The target is a META domain-containing protein from Ideonella.

Target sequence: MEHRPLRGTYWKVVELGGAKVAVSDRVQEPHLNFSASELRVSGSSGCNRLMGSFEHQGAALKFGPLAGTRMACLEPALASQEQQIFTQLQRVRSYRIHGDDLALLDATGQVSLKLQSVMLR

Starting minibinder: MLFSEKLELFRELLNEGFKKGYVSTEKYKELRNILFELYDFLERMKDEKGLKDEDLDKFFFVKKDGNKVIVTVKDEDGNIKIYEFKIKKQ

Folding the sequences together gives this model.
Amino acid sequence: MEHRPLRGTYWKVVELGGAKVAVSDRVQEPHLNFSASELRVSGSSGCNRLMGSFEHQGAALKFGPLAGTRMACLEPALASQEQQIFTQLQRVRSYRIHGDDLALLDATGQVSLKLQSVMLR
Amino acid sequence: MLFSEKLELFRELLNEGFKKGYVSTEKYKELRNILFELYDFLERMKDEKGLKDEDLDKFFFVKKDGNKVIVTVKDEDGNIKIYEFKIKKQ
Repeated sequence: MEHRPLRGTYWKVVELGGAKVAVSDRVQEPHLNFSASELRVSGSSGCNRLMGSFEHQGAALKFGPLAGTRMACLEPALASQEQQIFTQLQRVRSYRIHGDDLALLDATGQVSLKLQSVMLR
Repeated sequence: MLFSEKLELFRELLNEGFKKGYVSTEKYKELRNILFELYDFLERMKDEKGLKDEDLDKFFFVKKDGNKVIVTVKDEDGNIKIYEFKIKKQ
């Protein structure tokens, strides 16, 4: 089985701390893109764009400071989910990829986020 | 003005108009989606096409015109879309 590369792949967030992500037609789906050319991550928390830096070596992965666009998040459930995305990303210390599935893991090896690659044809 | 600087200007002015009550919730959500599509476009062009911020200048313009902000977006097919919102009373 061939695995998607971490970098240069559009990763849709599907789970946070073991719970399915809520998606709304009124906001972007939560997702991450790890730049293929720079140690830069970008994407969406739903209500806001997120951006920042990352380091990785082998399976080790750590985000630097993450910034958001600071737009109003008018639905409380999405605001809570946004906060959890930022919180969980800061806990990430490693990752695993199996096919189209990406797991971001905390320092104890527990899954902080699960993502799936989305290929547009 | 660089594409990324125009994005920041659009974001700041939209938030100002919304916080002051001149932009409805519905209009705010619409314009926020447009802004985020432009962020996505910038990242895609830089990462996938190797284009630099200055190469993208022609696709996006933001200007203040009295009490309004006018945002002009030109897509890759050459279609032009114009958006506007208020940031102050007349």

All structures here are computed, so every effect on binding is a prediction rather than a measurement.

## Trial 1

Is asparagine in place of the binder's Asp47 an upgrade? Yes, a predicted upgrade. On helix 2, the aspartate hydrogen-bonds to target Ser35 and Ser37, whereas asparagine only grazes target Arg40. Binder Arg11 and Arg32 also lose hydrogen bonds to the target backbone, so the contacts do not explain the gain. This variant becomes the parent, the design on which further edits are made and judged.

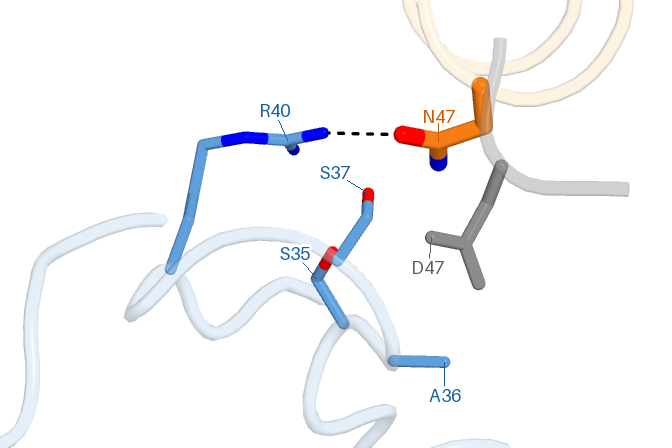
Asparagine (orange) in place of Asp47 (gray), with target Ser35, Ser37 and Arg40 in blue. Here and below, any dashes link polar atoms that lie close in one sampled model; the text follows the consensus of the predictions, so the two can differ.

## Trial 2

Should you prioritize a binder with valine in place of Lys29, leucine in place of Phe36 and aspartate in place of Asn47? Yes, prioritize it; predicted binding rises. Valine rests against target Arg26, plausibly relieving the lysine's charge repulsion. Leucine keeps target Asn48 and Arg49 while trading Thr69 and Met71 for Gln28 and Cys47. The restored aspartate pairs with target Arg40. These helix 2 edits carry forward together, their separate effects unknown.

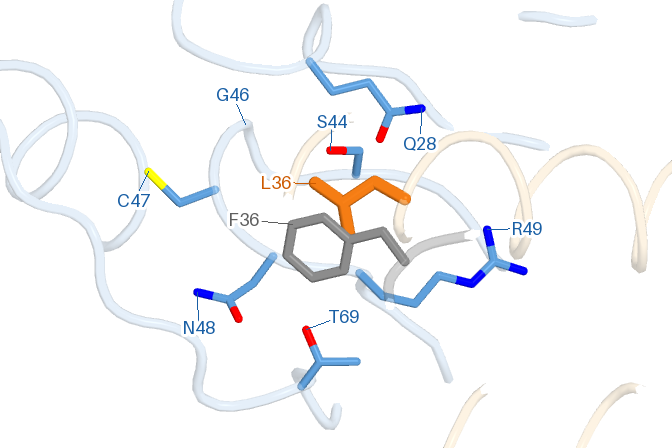
Leucine in place of Phe36, with target Gln28, Cys47, Asn48 and Arg49.

## Trial 3

Gain, loss or no change from alanine in place of Glu26, valine in place of Leu36 and aspartate in place of Glu48? A large predicted loss. Alanine gives up a salt bridge to target Arg26. Leucine touches target Gln28, Cys47, Asn48 and Arg49, but the shorter valine reaches only Arg49. Either change could be costly, while binder position 48 has no stable contact before or after. The parent stays.

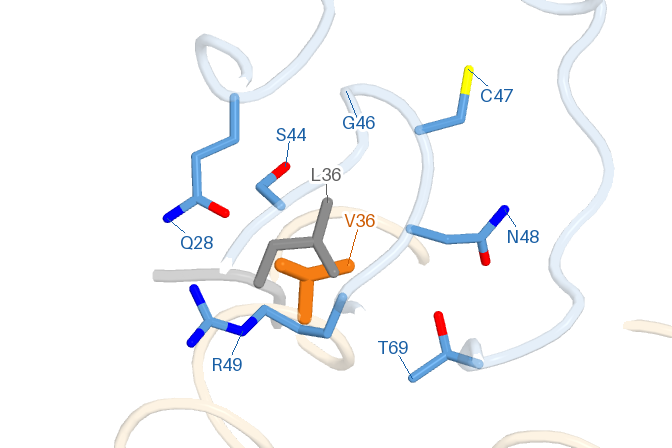
Valine in place of Leu36, with target Gln28, Cys47, Asn48 and Arg49.

## Trial 4

Is aspartate in place of Thr25 likely to strengthen binding? No, it is predicted to be about neutral. Both side chains lie against target Leu74 from helix 2, and the new charge finds no partner. The parent keeps threonine.

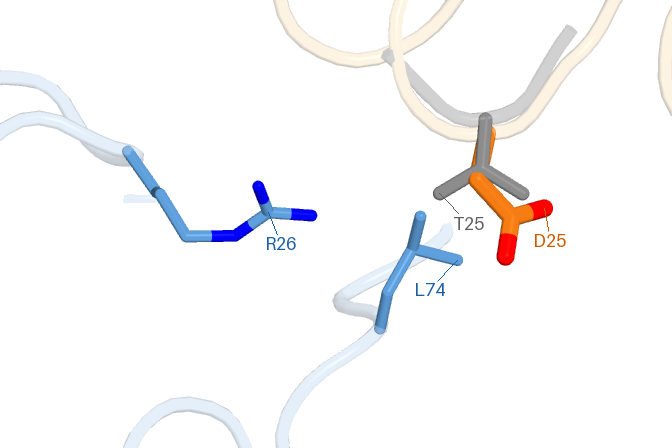
Aspartate in place of Thr25, with target Arg26 and Leu74.

## Trial 5

Is aspartate in place of both Thr25 and Glu43 an upgrade? Yes, a computed upgrade. Binder position 25 still touches target Leu74. Further along helix 2, the shorter Asp43 keeps target Ser42 and the salt bridge to Arg49, but drops the bridge to Arg40. Since the first edit is neutral alone, the gain probably comes from Asp43 or the combination, though no new contact explains it. Both enter the parent.

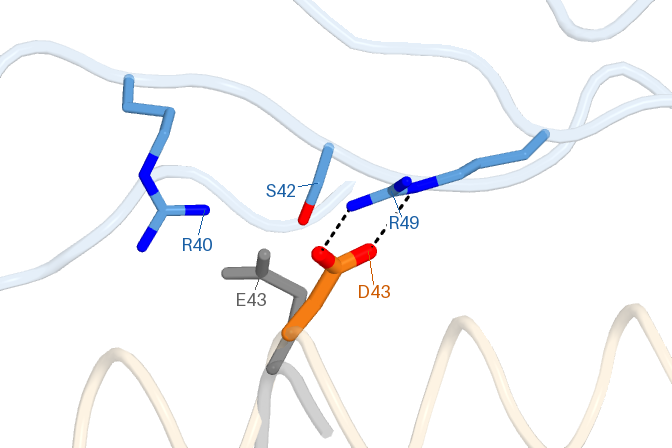
Aspartate in place of Glu43, with target Arg40, Ser42 and Arg49.

## Trial 6

Should you prioritize tryptophan in place of Arg11 with tyrosine in place of Asp47? No, deprioritize the pair; predicted binding falls. On helix 1, tryptophan keeps target Thr69 and Met71 and adds Arg70. Tyrosine loses target Ser35, touches Glu38 and exchanges the Arg40 salt bridge for a hydrogen bond. The added bulk at either site may fit poorly, and neither edit is kept.

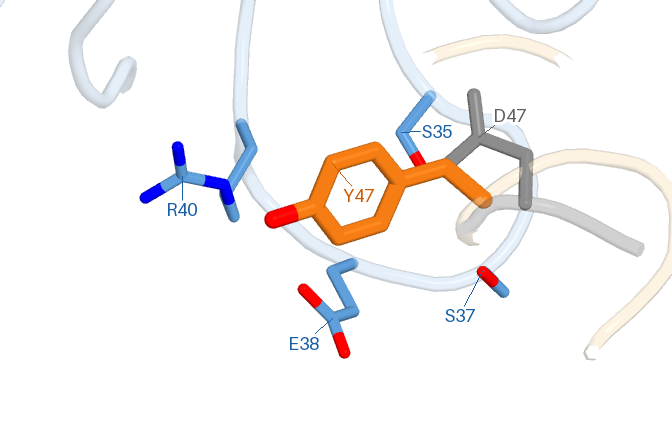
Tyrosine in place of Asp47, with target Ser35, Ser37, Glu38 and Arg40.

## Trial 7

Gain, loss or no change from asparagine in place of Arg11 and phenylalanine in place of Leu36? A large modelled loss. The short asparagine scarcely reaches target Thr69 and Met71, where arginine rests. Phenylalanine keeps leucine's partners, but binder Asn33, Leu35 and Glu37 lose contacts, suggesting that the ring shifts helix 2. Either edit may be responsible, and the parent stands.

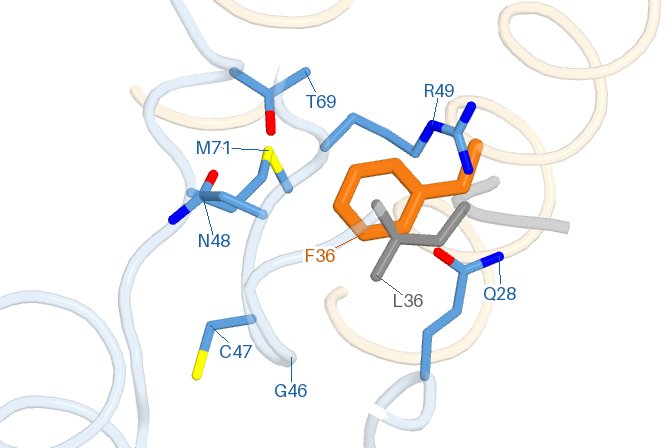
Phenylalanine in place of Leu36, with target Gln28, Cys47, Arg49 and Met71.

## Trial 8

Is methionine in place of Arg11 likely to strengthen binding? No, the expected effect is neutral. Methionine lies against target Thr69 and Met71 as arginine does, which suggests that a long, flexible chain matters more here than charge. The parent keeps arginine.

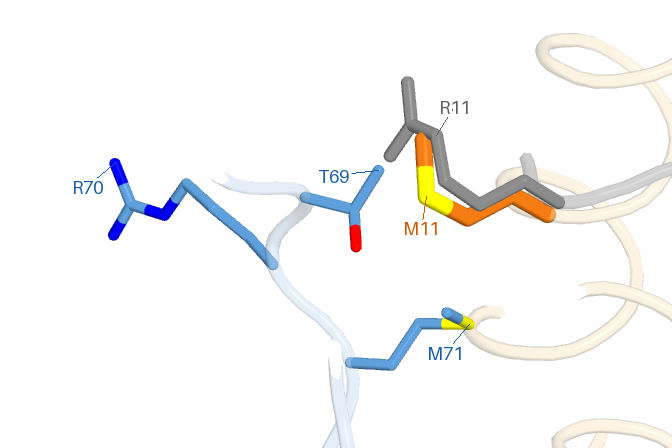
Methionine in place of Arg11, with target Thr69, Arg70 and Met71.

## Trial 9

Is lysine in place of Arg11, with isoleucine in place of Leu36, an upgrade? No, a steep predicted downgrade. Lysine preserves the contacts with target Thr69 and Met71. Isoleucine, which branches closer to the backbone than leucine, loses target Cys47 and Met71, and polar contacts elsewhere disappear. Its shape is a plausible cause, though it is not tested alone. Both edits are dropped.

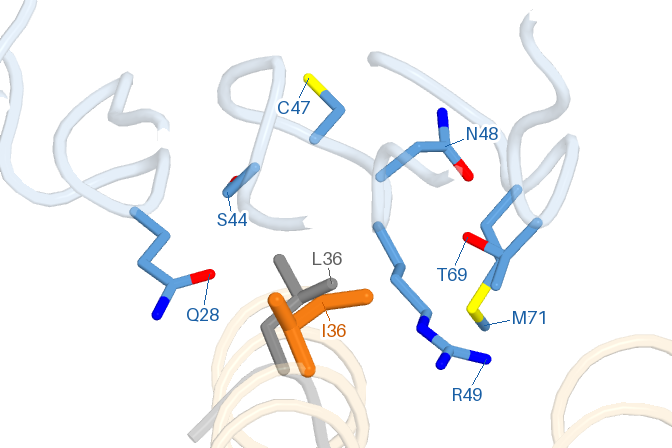
Isoleucine in place of Leu36, with target Gln28, Cys47, Arg49 and Met71.

## Trial 10

Should you prioritize serine in place of Arg32 with phenylalanine in place of Tyr39? No, deprioritize them; predicted binding falls sharply. In the parent's helix 2, Arg32 hydrogen-bonds to the backbone of target Arg26 and Ala72 and touches Cys47 and Met71, while binder Tyr39 covers target Arg49 and Thr69. Serine is probably too short to span those loops, and phenylalanine lacks tyrosine's hydroxyl. The variant cannot be placed reliably, so its contacts are unknown. The parent stays.

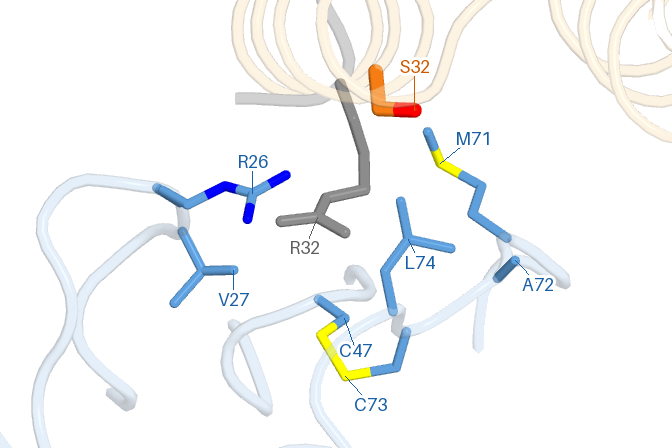
Serine in place of Arg32, with target Arg26, Cys47, Met71 and Ala72.

## Trial 11

Gain, loss or no change from tyrosine in place of Leu42 and leucine in place of Phe60? A predicted gain. Position 42, on helix 2, only brushes target Arg49 with either side chain, and position 60, on strand 1, has no lasting target contact. Binder Asp47 also lets go of target Ser35, so the contacts leave this gain unexplained. Both edits join the parent.

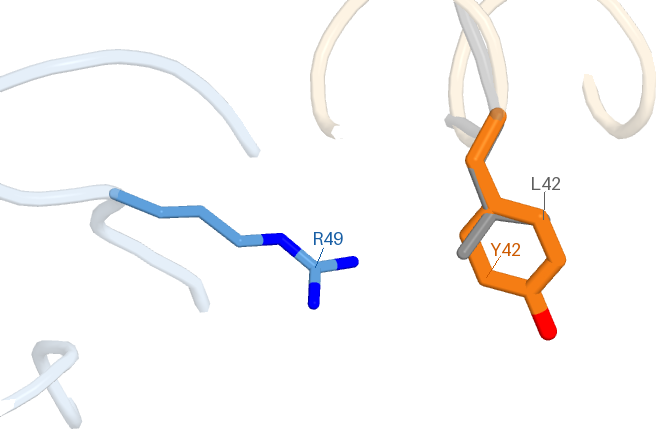
Tyrosine in place of Leu42, with target Arg49.

## Trial 12

Are tryptophan in place of Asn15, aspartate in place of Val29 and phenylalanine in place of Arg32 likely to strengthen binding? No, they are predicted to weaken it greatly. In the parent, Asn15 on helix 1 hydrogen-bonds to the backbone of target Arg70, Val29 touches target Arg26, and Arg32 links two target loops. Phenylalanine cannot supply arginine's hydrogen bonds, but with three edits and no dependable bound structure, the cause is uncertain. None is kept.

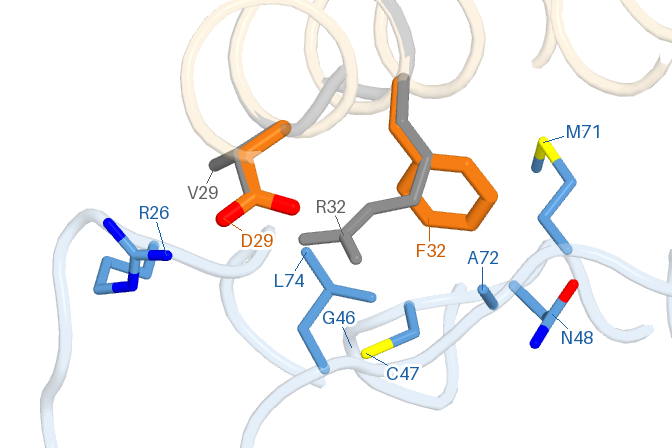
Phenylalanine in place of Arg32 and aspartate in place of Val29, overlaid on the parent's pose, with target Arg26, Met71 and Ala72.

## Trial 13

Is histidine in place of Leu35, with isoleucine in place of Leu36, an upgrade? No, a large computed downgrade. Histidine still meets target Met71, but offers that greasy side chain a more polar partner. Isoleucine loses target Cys47, Arg49 and Met71, and binder Glu26 and Asn33 lose their contacts too. Poorer packing at either edited site could be the cause. The parent is unchanged.

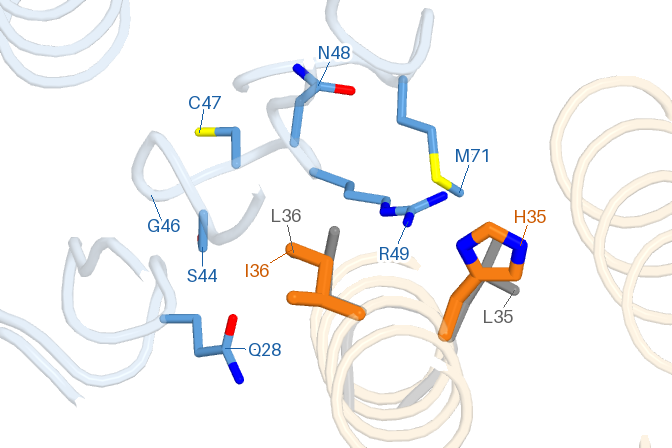
Isoleucine in place of Leu36 and histidine in place of Leu35, with target Cys47, Arg49 and Met71.

## Trial 14

Should you prioritize arginine in place of the binder's Asp25 with alanine in place of Leu36? No, deprioritize them; modelled binding drops steeply. Arginine keeps the contact with target Leu74. Alanine merely grazes target Gln28 and gives up leucine's other partners. Its methyl group probably leaves the site underfilled, although the charge reversal may also contribute. Neither edit carries forward.

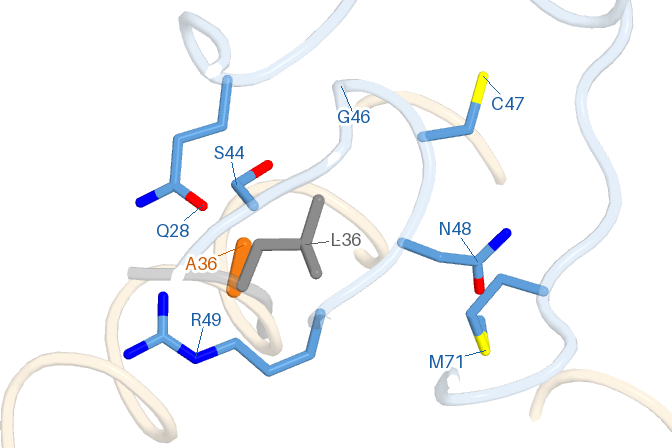
Alanine in place of Leu36, with target Gln28, Cys47, Asn48 and Arg49.

## Trial 15

Gain, loss or no change from glutamate in place of Arg32 and valine in place of Asp40? A heavy predicted loss. In the parent, Arg32 donates hydrogen bonds to the target backbone, and Asp40, also on helix 2, bonds to target Gln28 and His31. Backbone oxygens would tend to repel glutamate, and valine's side chain cannot hydrogen-bond. This reasoning is inference, since no trustworthy bound arrangement emerges. The parent remains.

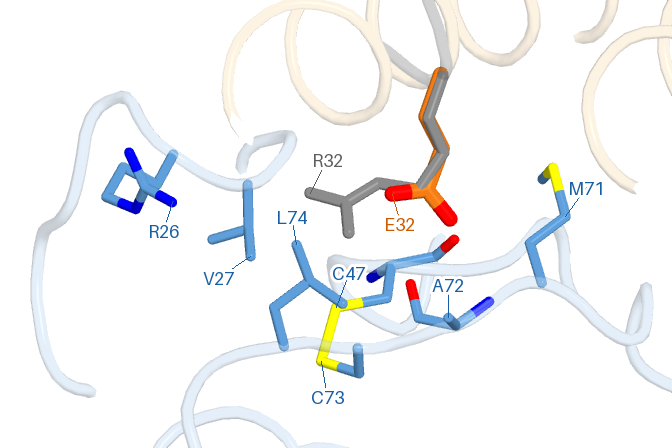
Glutamate in place of Arg32, overlaid on the parent's pose, with target Arg26, Met71 and Ala72.

## Trial 16

Are tyrosine in place of Asn33 and glutamate in place of Asp40 likely to strengthen binding? No, they are expected to weaken it severely. From helix 2, the parent's Asn33 hydrogen-bonds to the backbone of target Asp25 and touches Val27, while its Asp40 bonds to target Gln28 and His31. Larger side chains may upset that spacing, but the variant's placement is too uncertain to tell. Both edits are discarded.

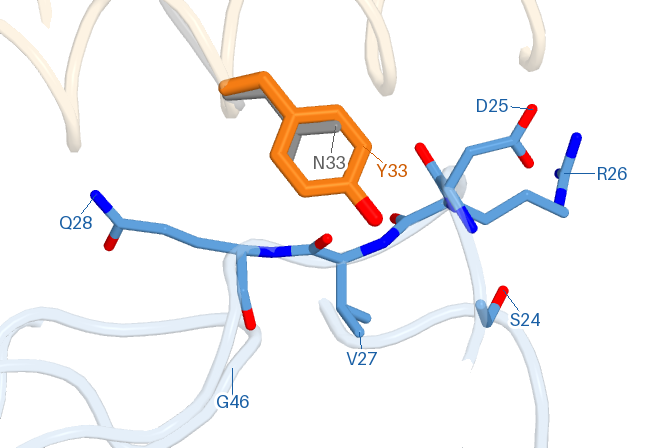
Tyrosine in place of Asn33, overlaid on the parent's pose, with target Asp25, Val27 and Gln28.

## Trial 17

Is tyrosine in place of Glu26, with tryptophan in place of Asn33, an upgrade? No, a large predicted downgrade. Tyrosine forfeits the salt bridge to target Arg26 and finds no stable partner. Tryptophan spreads over the target loop from Asp25 to Gln28 but loses asparagine's hydrogen bond to its backbone. Broader contact apparently fails to make up for these polar interactions, and the parent stays.

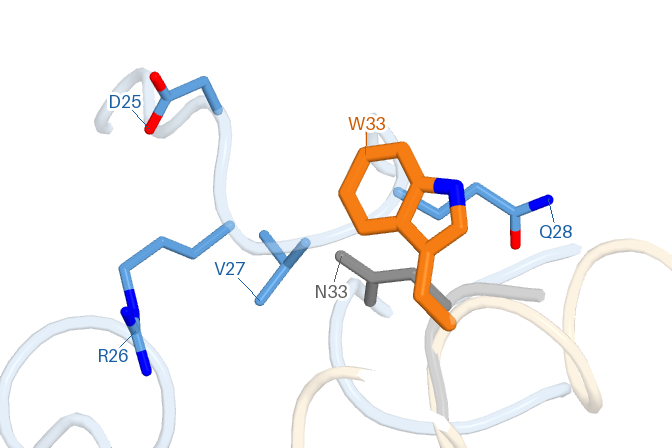
Tryptophan in place of Asn33, with target Asp25, Arg26, Val27 and Gln28.

## The resulting design

The best design overall comes from trial 11: MLFSEKLELFRELLNEGFKKGYVSDEKYVELRNILLELYDFYDRMKDEKGLKDEDLDKFLFVKKDGNKVIVTVKDEDGNIKIYEFKIKKQ

It differs from the start by carrying Asp25, Val29, Leu36, Tyr42, Asp43 and Leu60. It is predicted to be a far better binder, with a confidently modelled interface.

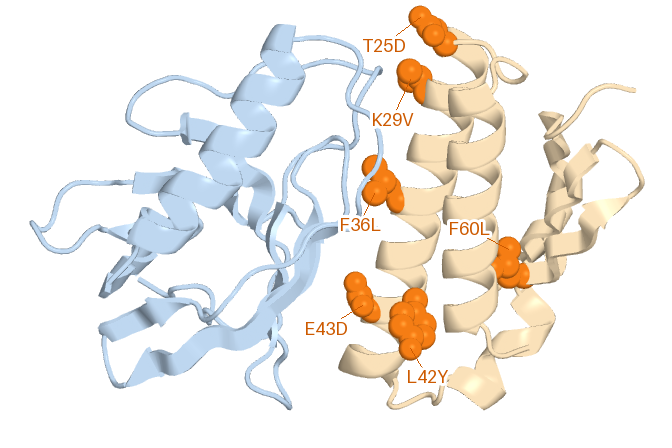
The whole complex, with the target pale blue, the binder pale orange and side chains that differ from the start as orange spheres.

## What this target wants

The predictions favor an interface carried by binder helix 2, though most evidence comes from combined edits. At its center, arginine at 32 bridges the backbone of target Arg26 and Ala72, and leucine at 36 fits against target Gln28, Cys47, Asn48, Arg49 and Met71. Binder Leu35 and a long, flexible side chain at 11 also meet target Met71.

Around that center, they favor compact polar side chains: asparagine at 33, and aspartate at 40 and 43, the latter paired with target Arg49. Glutamate at 26 and valine at 29 suit the positively charged target Arg26.

The predictions argue against replacing binder Arg32, putting a bulky ring at 33, or exchanging Leu36 for a smaller, β-branched or aromatic side chain.